Interviewer: The target is peptide deformylase from Desulfurella: MIEIVKFPDKLLKKQSLDVDSINNEILSIADKLTFVLDYYNHCVGIAAVQIGYLTRIVAVDVSKTKNKNHGRIIMINPAILEKSLDGIVTKEGCLSIPDYLAYVSRPKKITVGYIDLNGKKQTLEAKRFEAVVIQHEIDHLDGILFIDKIASTDCLIDRI

The starting minibinder is: NHMSAETRQRIKELVDKLDELAALGLAQDNEEYDEAFDKLNKLVVAEMRRGNESEISKEALMFFDADI

This is the structural model for those sequences.
Amino acid sequence: MIEIVKFPDKLLKKQSLDVDSINNEILSIADKLTFVLDYYNHCVGIAAVQIGYLTRIVAVDVSKTKNKNHGRIIMINPAILEKSLDGIVTKEGCLSIPDYLAYVSRPKKITVGYIDLNGKKQTLEAKRFEAVVIQHEIDHLDGILFIDKIASTDCLIDRI
Amino acid sequence: NHMSAETRQRIKELVDKLDELAALGLAQDNEEYDEAFDKLNKLVVAEMRRGNESEISKEALMFFDADI
Repeated sequence: MIEIVKFPDKLLKKQSLDVDSINNEILSIADKLTFVLDYYNHCVGIAAVQIGYLTRIVAVDVSKTKNKNHGRIIMINPAILEKSLDGIVTKEGCLSIPDYLAYVSRPKKITVGYIDLNGKKQTLEAKRFEAVVIQHEIDHLDGILFIDKIASTDCLIDRI
Repeated sequence: NHMSAETRQRIKELVDKLDELAALGLAQDNEEYDEAFDKLNKLVVAEMRRGNESEISKEALMFFDADI
């Protein structure tokens, strides 16, 4: 069983470290992230810090929804290279903050650079919900939670 | 608070359009799909913020109801 780090655990506010080489430890972390994606119904993204590793790896897979997507993506050292001025508001939630949802505005189109599991540099253009998910997961690597990005407290909703 | 019949019908039309375009393989890099999604997102979020989430169809919620 992989345990999810829960707010207000201070680990969630720490900076994650760059991956310098793709070794067995990095591959093991990636496997654990994909396990979380498969284990939790409706989970479309997870960052390594949410499973206890301060390592710049995220996994994204919005194919479980009706959203436009590029399938399952493991991103090592992801960085947003470009982002649109236009925003989109969506209702966000995450496994690390089970008690709350929030309406958050984010750029609706991004270009993200990352290293894949084969060590190759990749560039991806993502839109709408997939762009939101990727930005949410990259924020985790910087110790930023979606509740940190609300415009006001009336954007915060109790979950159930 | 109730979702109007007009809004309910509009949401259904947008979901049907998105499903049709996706079935044709046009969900990727297609302007008509993108425009329909933007309209659906605005309507759905507006109705959620009005307290009408329970009136939004399951088909529409499948675009928005996920843990990130």

All structures and outcomes here are computed predictions, not measurements.

Is the binder mutation pair p.Arg49Leu and p.Ile68Asn good or bad for predicted binding?

Designer: Very bad, and the starting design remains the reference. There, binder Arg49 rests against target Tyr103, while the terminal Ile68 sits in a pocket of target Glu92, Phe129, Val133 and His136. The candidate has no reliable pose. A polar asparagine plausibly suits that largely nonpolar pocket poorly, but this pair cannot separate the two effects.

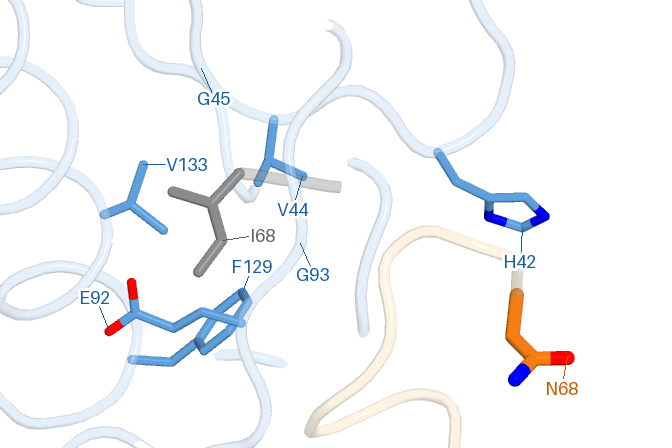
Mutation p.Ile68Asn, overlaid on the earlier pose near target Phe129 and Val133, with the old side chain gray, the new one orange and target residues blue. Dashes in these pictures mark polar contacts in a single prediction; only those that persist from model to model count as bonds in the text.

Interviewer: Is a candidate with p.Met48Gln and p.Met62Asn predicted to hold the target more tightly?

Designer: Seemingly yes, and it becomes the reference. In the binder's second helix, Gln48 keeps methionine's contact with target Lys91 but leaves Tyr103. In the third, Asn62 preserves the packing and backbone hydrogen bond with target Lys66. The binder's tail also gains contacts with target Val44, Cys94 and Leu95. Polar amides may suit these lysine neighbours, though neither mutation can be credited alone.

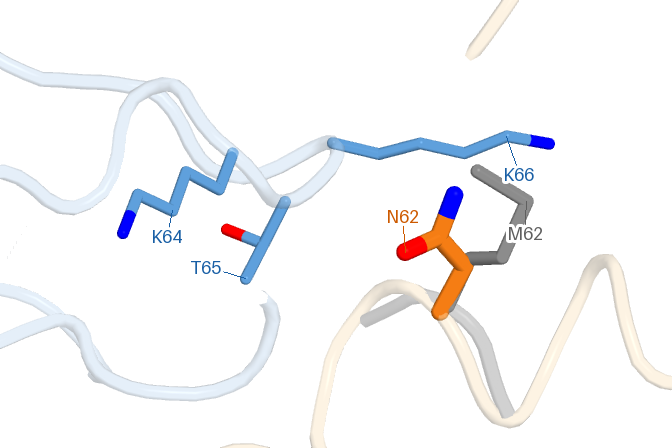
Mutation p.Met62Asn beside target Lys64, Thr65 and Lys66.

Interviewer: If p.Arg49Met were made, would predicted binding suffer?

Designer: No, it would hold about steady, so the reference stays. Methionine lies against target Tyr103 as arginine does, suggesting that this contact in the second helix needs no positive charge.

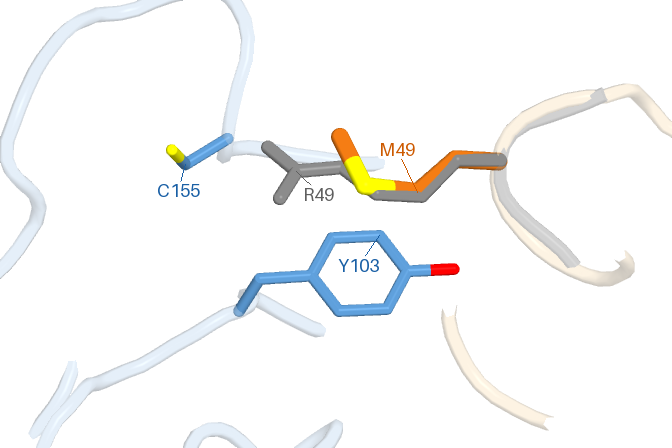
Mutation p.Arg49Met near target Tyr103 and Cys155.

Interviewer: Does p.Asp67Gly push the expected affinity up or down?

Designer: Neither direction, it seems, and the reference keeps Asp67. This tail residue makes backbone hydrogen bonds with target His42 and Val44, touches Cys94 and Leu95, and forms a salt bridge with Arg159. Glycine only grazes target His42. The binder shifts, with its Tyr33 meeting target Arg128 and its Phe37 meeting target Ile88, which may compensate.

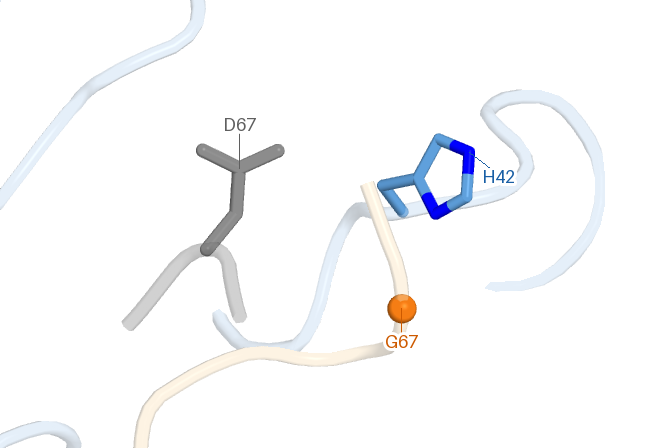
Mutation p.Asp67Gly near target His42, with the old binder overlaid on the new pose.

Interviewer: Characterise the modelled outcome of p.Gln48Met with p.Arg49Leu.

Designer: Impaired binding is predicted, so neither is kept. The pose moves, binder residue 48 trades target Lys91 for Tyr103, and Leu49 loses arginine's contact with that ring without finding a lasting replacement. Methionine may be drawing the helix into a less favorable position, but both mutations could contribute.

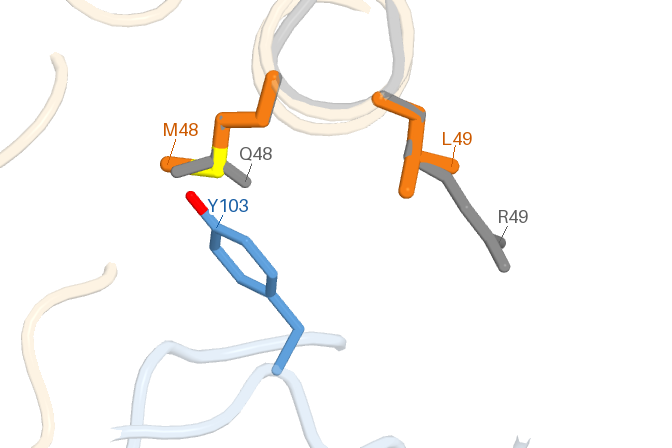
Mutations p.Gln48Met and p.Arg49Leu near target Tyr103, with the old binder overlaid on the new pose.

Interviewer: Good or bad for computed binding: p.Asn41Gln?

Designer: Bad, by a large margin. Asn41, in the binder's second helix, touches target Ile88 and hydrogen bonds to the backbone of Val89. Glutamine keeps both and adds a bond to target Thr90, yet binder Asn62 loses its backbone bond to target Lys66 and the tail loses some packing. The extra methylene may disturb the fit farther along the interface.

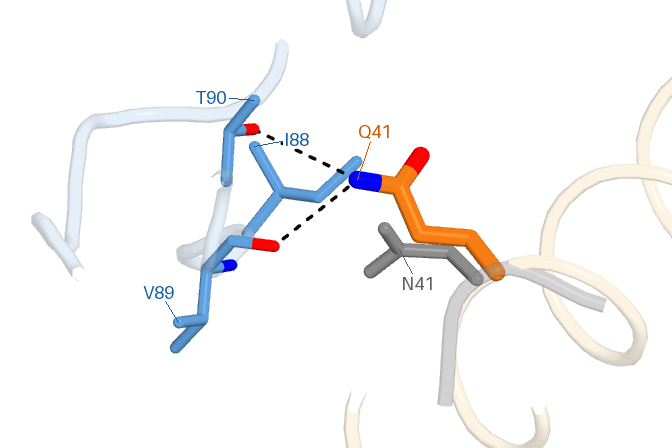
Mutation p.Asn41Gln beside target Ile88, Val89 and Thr90.

Interviewer: Is the p.Ile68Trp candidate expected to hold on more tightly?

Designer: Seemingly not; its predicted grip loosens greatly. Tryptophan reaches more of the target pocket than isoleucine, including Lys91 and Val132, but neighbouring binder Asp67 comes away from target Cys94 and Leu95. The indole ring is probably too bulky for the tail to settle well.

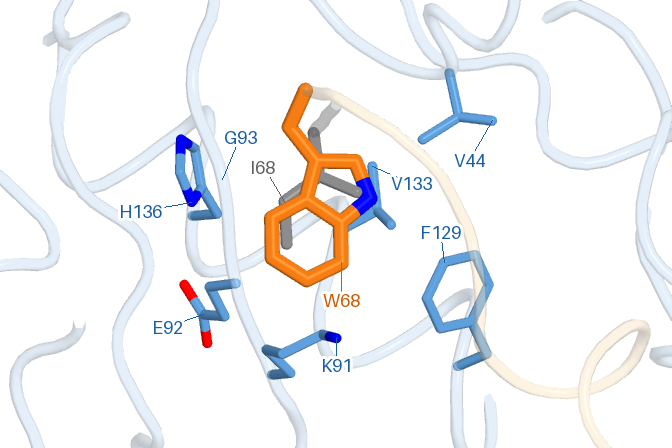
Mutation p.Ile68Trp among target Lys91, Phe129, Val133 and His136.

Interviewer: Would modelled binding suffer with p.Asn41Met?

Designer: Yes, severely, and the candidate cannot be placed with confidence. Methionine lacks the amide that bonds to the backbone of target Val89. Since glutamine also fares badly, this position seems to need asparagine's short reach as well as its polarity.

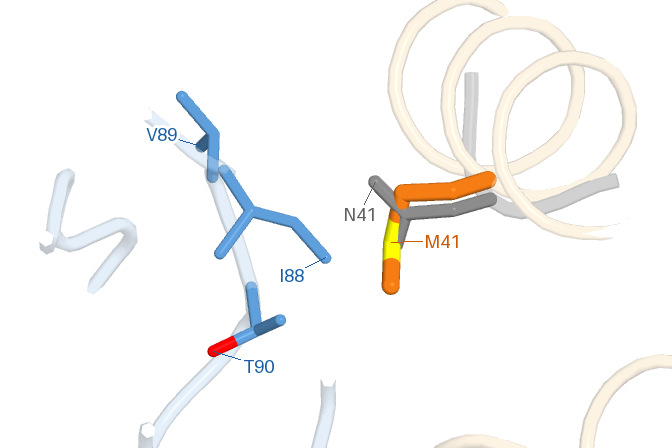
Mutation p.Asn41Met near target Ile88, Val89 and Thr90.

Interviewer: In your opinion, does p.Arg49Leu alone move predicted affinity up or down?

Designer: Neither, apparently, so the reference stands. Leucine takes over arginine's packing against target Tyr103. That tolerance points toward Asn68 and Met48 as the likelier liabilities in the earlier binder pairs containing Leu49.

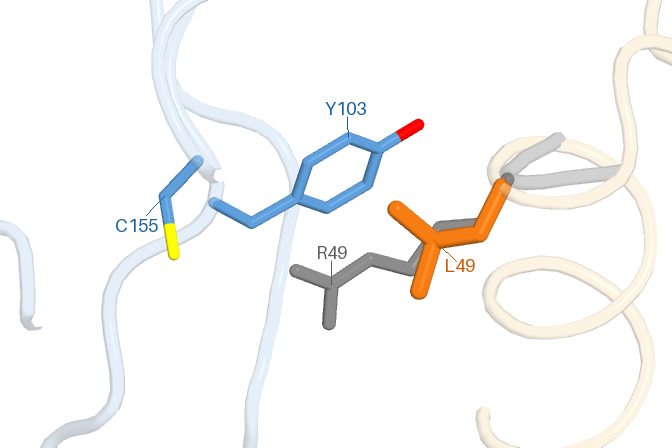
Mutation p.Arg49Leu near target Tyr103 and Cys155.

Interviewer: Characterise the expected outcome of p.Arg49Pro with p.Asp67Ala.

Designer: Greatly impaired binding is predicted, with no dependable pose. The mutations remove the side chains that meet target Tyr103 and Arg159. Because glycine is tolerated at binder position 67, I suspect proline, which cannot donate the backbone hydrogen bond a helix needs, though its effect is not isolated.

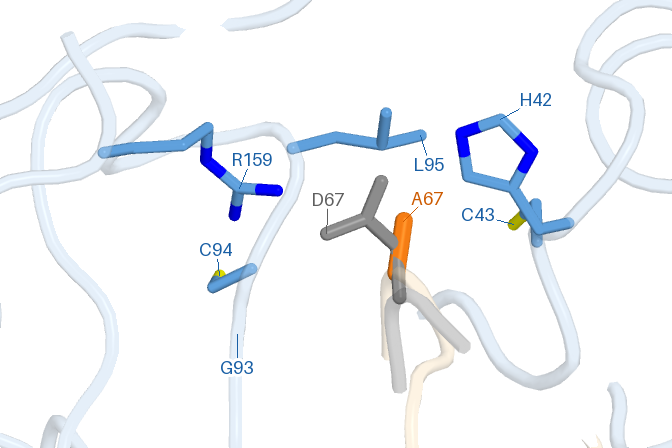
Mutation p.Asp67Ala near target His42, Cys94, Leu95 and Arg159.

Interviewer: Is p.Gln48Tyr good or bad for predicted binding?

Designer: Bad. Tyrosine leaves target Lys91 for Tyr103 and the pose shifts. Binder Val45 and Arg49 both lose that ring, and binder Asn62 loses its backbone bond to target Lys66. As with methionine, a more hydrophobic residue here may compete with its neighbours for target Tyr103.

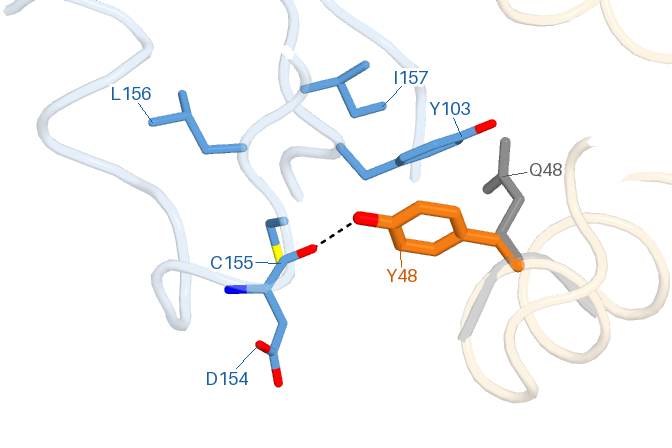
Mutation p.Gln48Tyr near target Tyr103 and Cys155, with the old binder overlaid on the new pose.

Interviewer: Does p.Arg49Phe give a tighter modelled hold?

Designer: Seemingly not; the predicted grip loosens. Phenylalanine still meets target Tyr103, but binder Gln48 loses target Lys91. A rigid ring may fit here less easily than the more adaptable arginine, methionine or leucine.

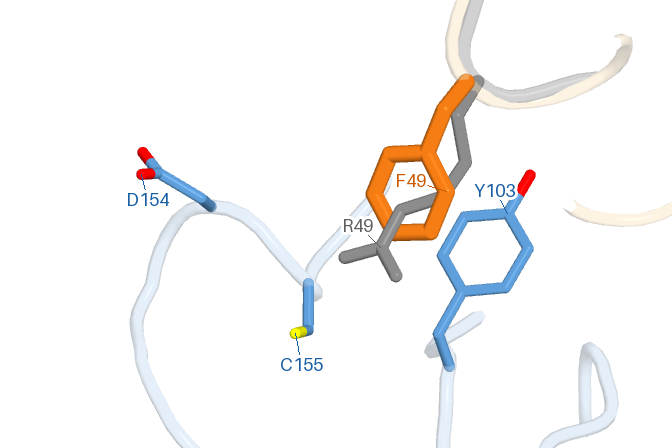
Mutation p.Arg49Phe near target Tyr103, Asp154 and Cys155.

Interviewer: If p.Ile68Met were made, would computed binding suffer?

Designer: No, it is actually predicted to improve, and this candidate becomes the reference. Methionine retains the backbone bond to target Gly93 and the packing with Glu92, Phe129, Val133 and His136, while exchanging Val44 for Val132. Its flexible, unbranched chain probably reaches into the pocket without tryptophan's bulk. Elsewhere, binder Glu59 and Asn62 gain hydrogen bonds to target Lys66.

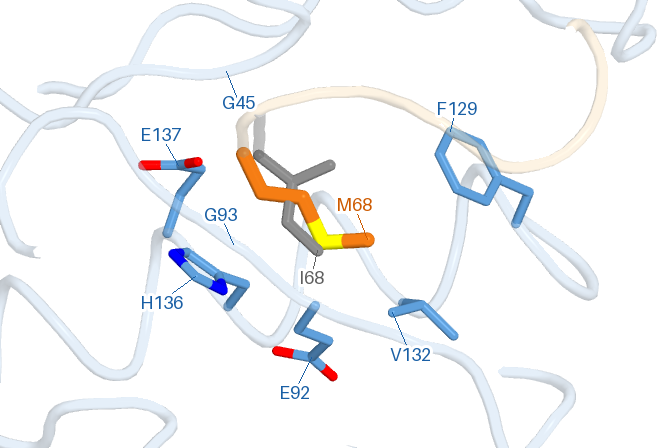
Mutation p.Ile68Met among target Glu92, Gly93, Phe129, Val132 and His136.

Interviewer: Do p.Phe63Ser and p.Asp67His together push expected affinity up or down?

Designer: Far down, and no trustworthy pose emerges. Serine removes the ring in the binder's third helix that lies against target Lys66, while histidine removes the negative charge paired with target Arg159. Either change, or both, could be responsible.

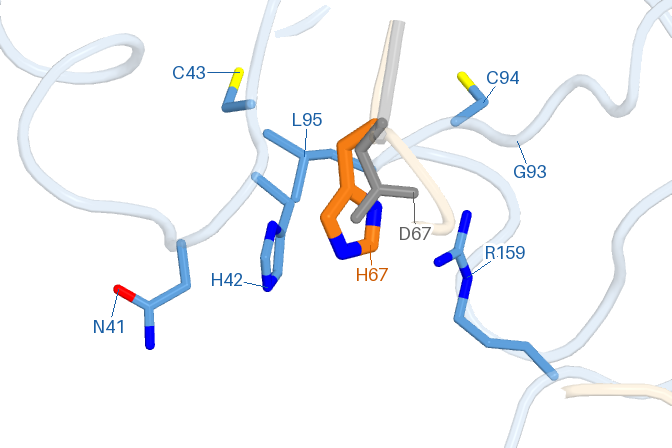
Mutation p.Asp67His near target His42, Cys94, Leu95 and Arg159.

Interviewer: Characterise the modelled outcome of p.Phe63Met.

Designer: Greatly impaired binding is expected. The backbone hydrogen bond to target Asn67 survives, but the packing against Lys66 disappears, as do the recently gained bonds from binder Glu59 and Asn62 to that lysine. A flat aromatic face seems to support the lysine's hydrocarbon stem in a way methionine cannot.

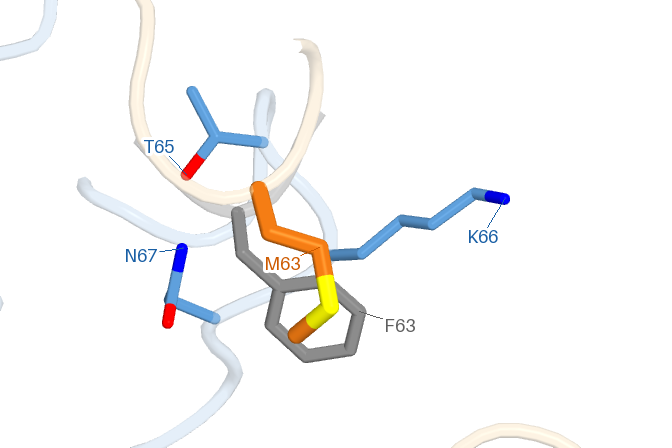
Mutation p.Phe63Met beside target Thr65, Lys66 and Asn67.

Interviewer: Good or bad for predicted binding: p.Phe64Tyr?

Designer: Very bad. Either ring, in the binder's third helix, only brushes target Lys91 and Phe129, and binder Tyr33 even gains a contact with target Lys68. The contacts do not explain why an added hydroxyl costs so much.

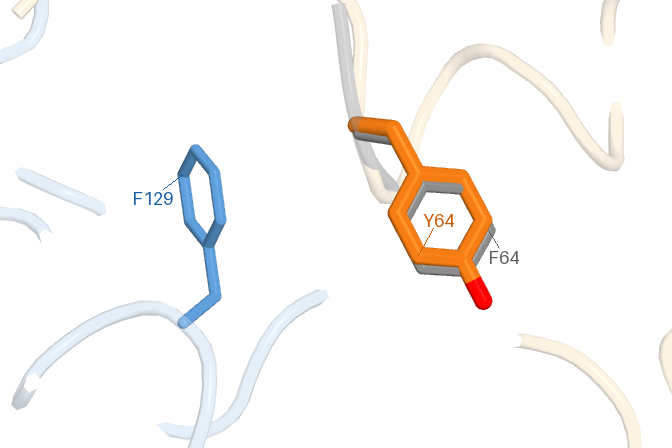
Mutation p.Phe64Tyr near target Phe129.

Interviewer: Is the p.Asp38Thr candidate predicted to hold on more tightly?

Designer: Seemingly yes, and it becomes the reference. Asp38, in the binder's second helix, forms salt bridges with target Lys108 and Arg128, whereas threonine has no persistent partner. Target Arg128 now meets binder Tyr33 and the backbone of binder Ala27, and binder Gln28 settles against target Asn69. Salt bridges can repay little of the cost of shedding water, so this may be a useful trade. However, similar rearrangements around that arginine occur in neutral candidates, so the explanation is incomplete.

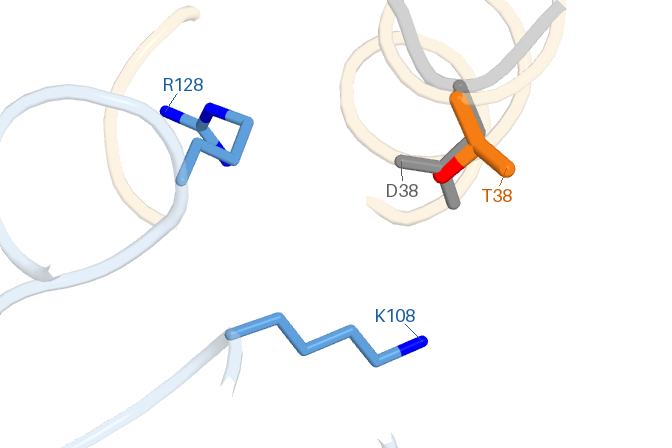
Mutation p.Asp38Thr near target Lys108 and Arg128.

Interviewer: Would expected binding suffer with p.Val45Met?

Designer: Yes, heavily. Valine in the binder's second helix touches target Tyr103, and methionine reaches Val89 as well. But binder Asn41 loses its packing with target Ile88, and binder Gln28 parts from target Asn69. The longer side chain may crowd a closely fitted stretch.

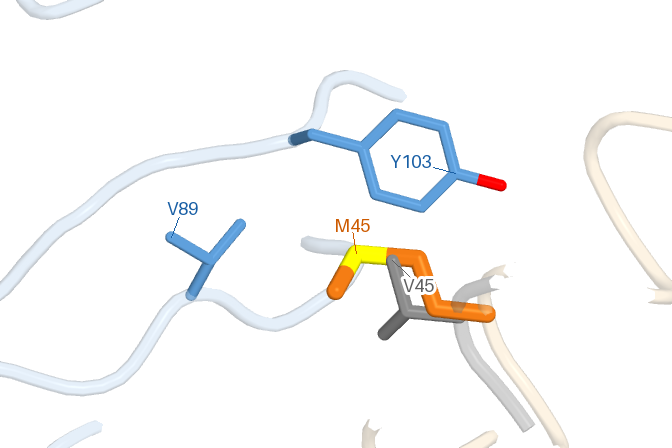
Mutation p.Val45Met beside target Val89 and Tyr103.

Interviewer: Which way do p.Phe37Tyr and p.Met68Ile together push predicted affinity?

Designer: Down, so the reference stays. In the second helix, Tyr37 keeps phenylalanine's contacts with target Ile88 and Arg128 and adds a hydrogen bond to Asn67. Binder Ile68 loses target Val132, while binder Gln28 and Gln48 lose their bonds to target Asn69 and Tyr103, respectively. Undoing the helpful methionine is a likely cause, but tyrosine's own effect is unknown.

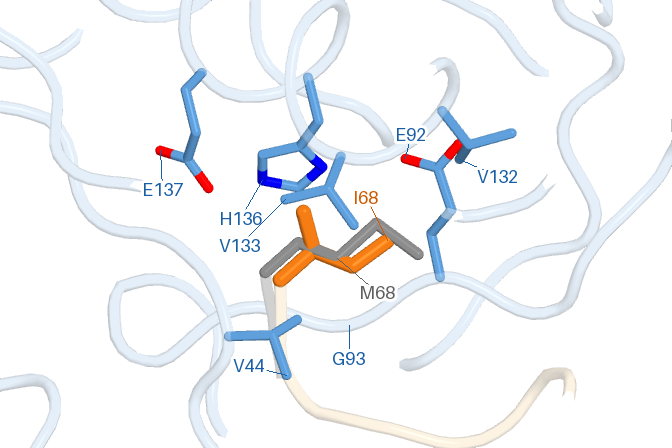
Mutation p.Met68Ile among target Glu92, Val132, Val133 and His136.

Interviewer: Which design comes out best overall?

Designer: The one carrying p.Asp38Thr, p.Met48Gln, p.Met62Asn and p.Ile68Met. It is predicted to bind far better than the start, with a confidently modelled interface. Its sequence is: NHMSAETRQRIKELVDKLDELAALGLAQDNEEYDEAFTKLNKLVVAEQRRGNESEISKEALNFFDADM

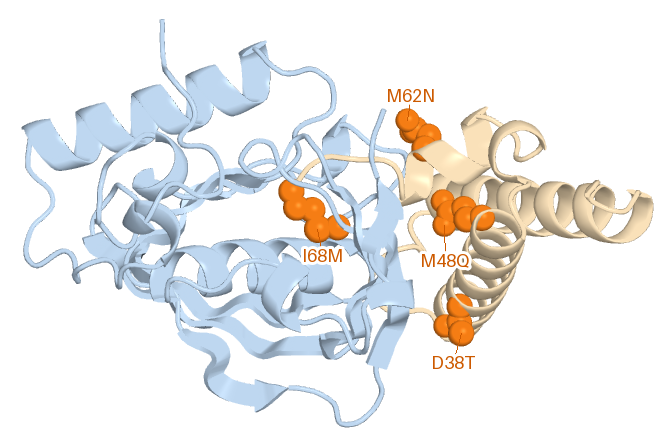
The whole final complex, with the target pale blue, the binder pale orange and side chains that differ from the start as orange spheres.

Interviewer: What does this target want from a binder?

Designer: The predictions favor a flexible hydrophobic side chain at binder position 68, in the pocket lined by target Phe129, Val132, Val133 and His136. Methionine does better than isoleucine, and tryptophan far worse. Along the second helix, they favor compact residues: Asn41 bonding to the backbone of target Val89, and Val45 against target Tyr103. In the third, they favor Phe63 against target Lys66 and, for unclear reasons, phenylalanine over tyrosine at 64. The polar binder residues Gln48 and Asn62 are favored as a pair, each beside a target lysine.

The charges tested seem less important. Binder position 49 accepts methionine or leucine, position 67 tolerates glycine, and position 38 does better with threonine than with a salt-bridging aspartate.

The predictions argue against longer side chains at binder positions 41 and 45, aromatic rings at 48 and 49, and probably proline in that helix or a small polar residue at 68. They also warn against judging a mutation by its new local contacts, since several larger side chains gain neighbours while contacts elsewhere in the interface are lost.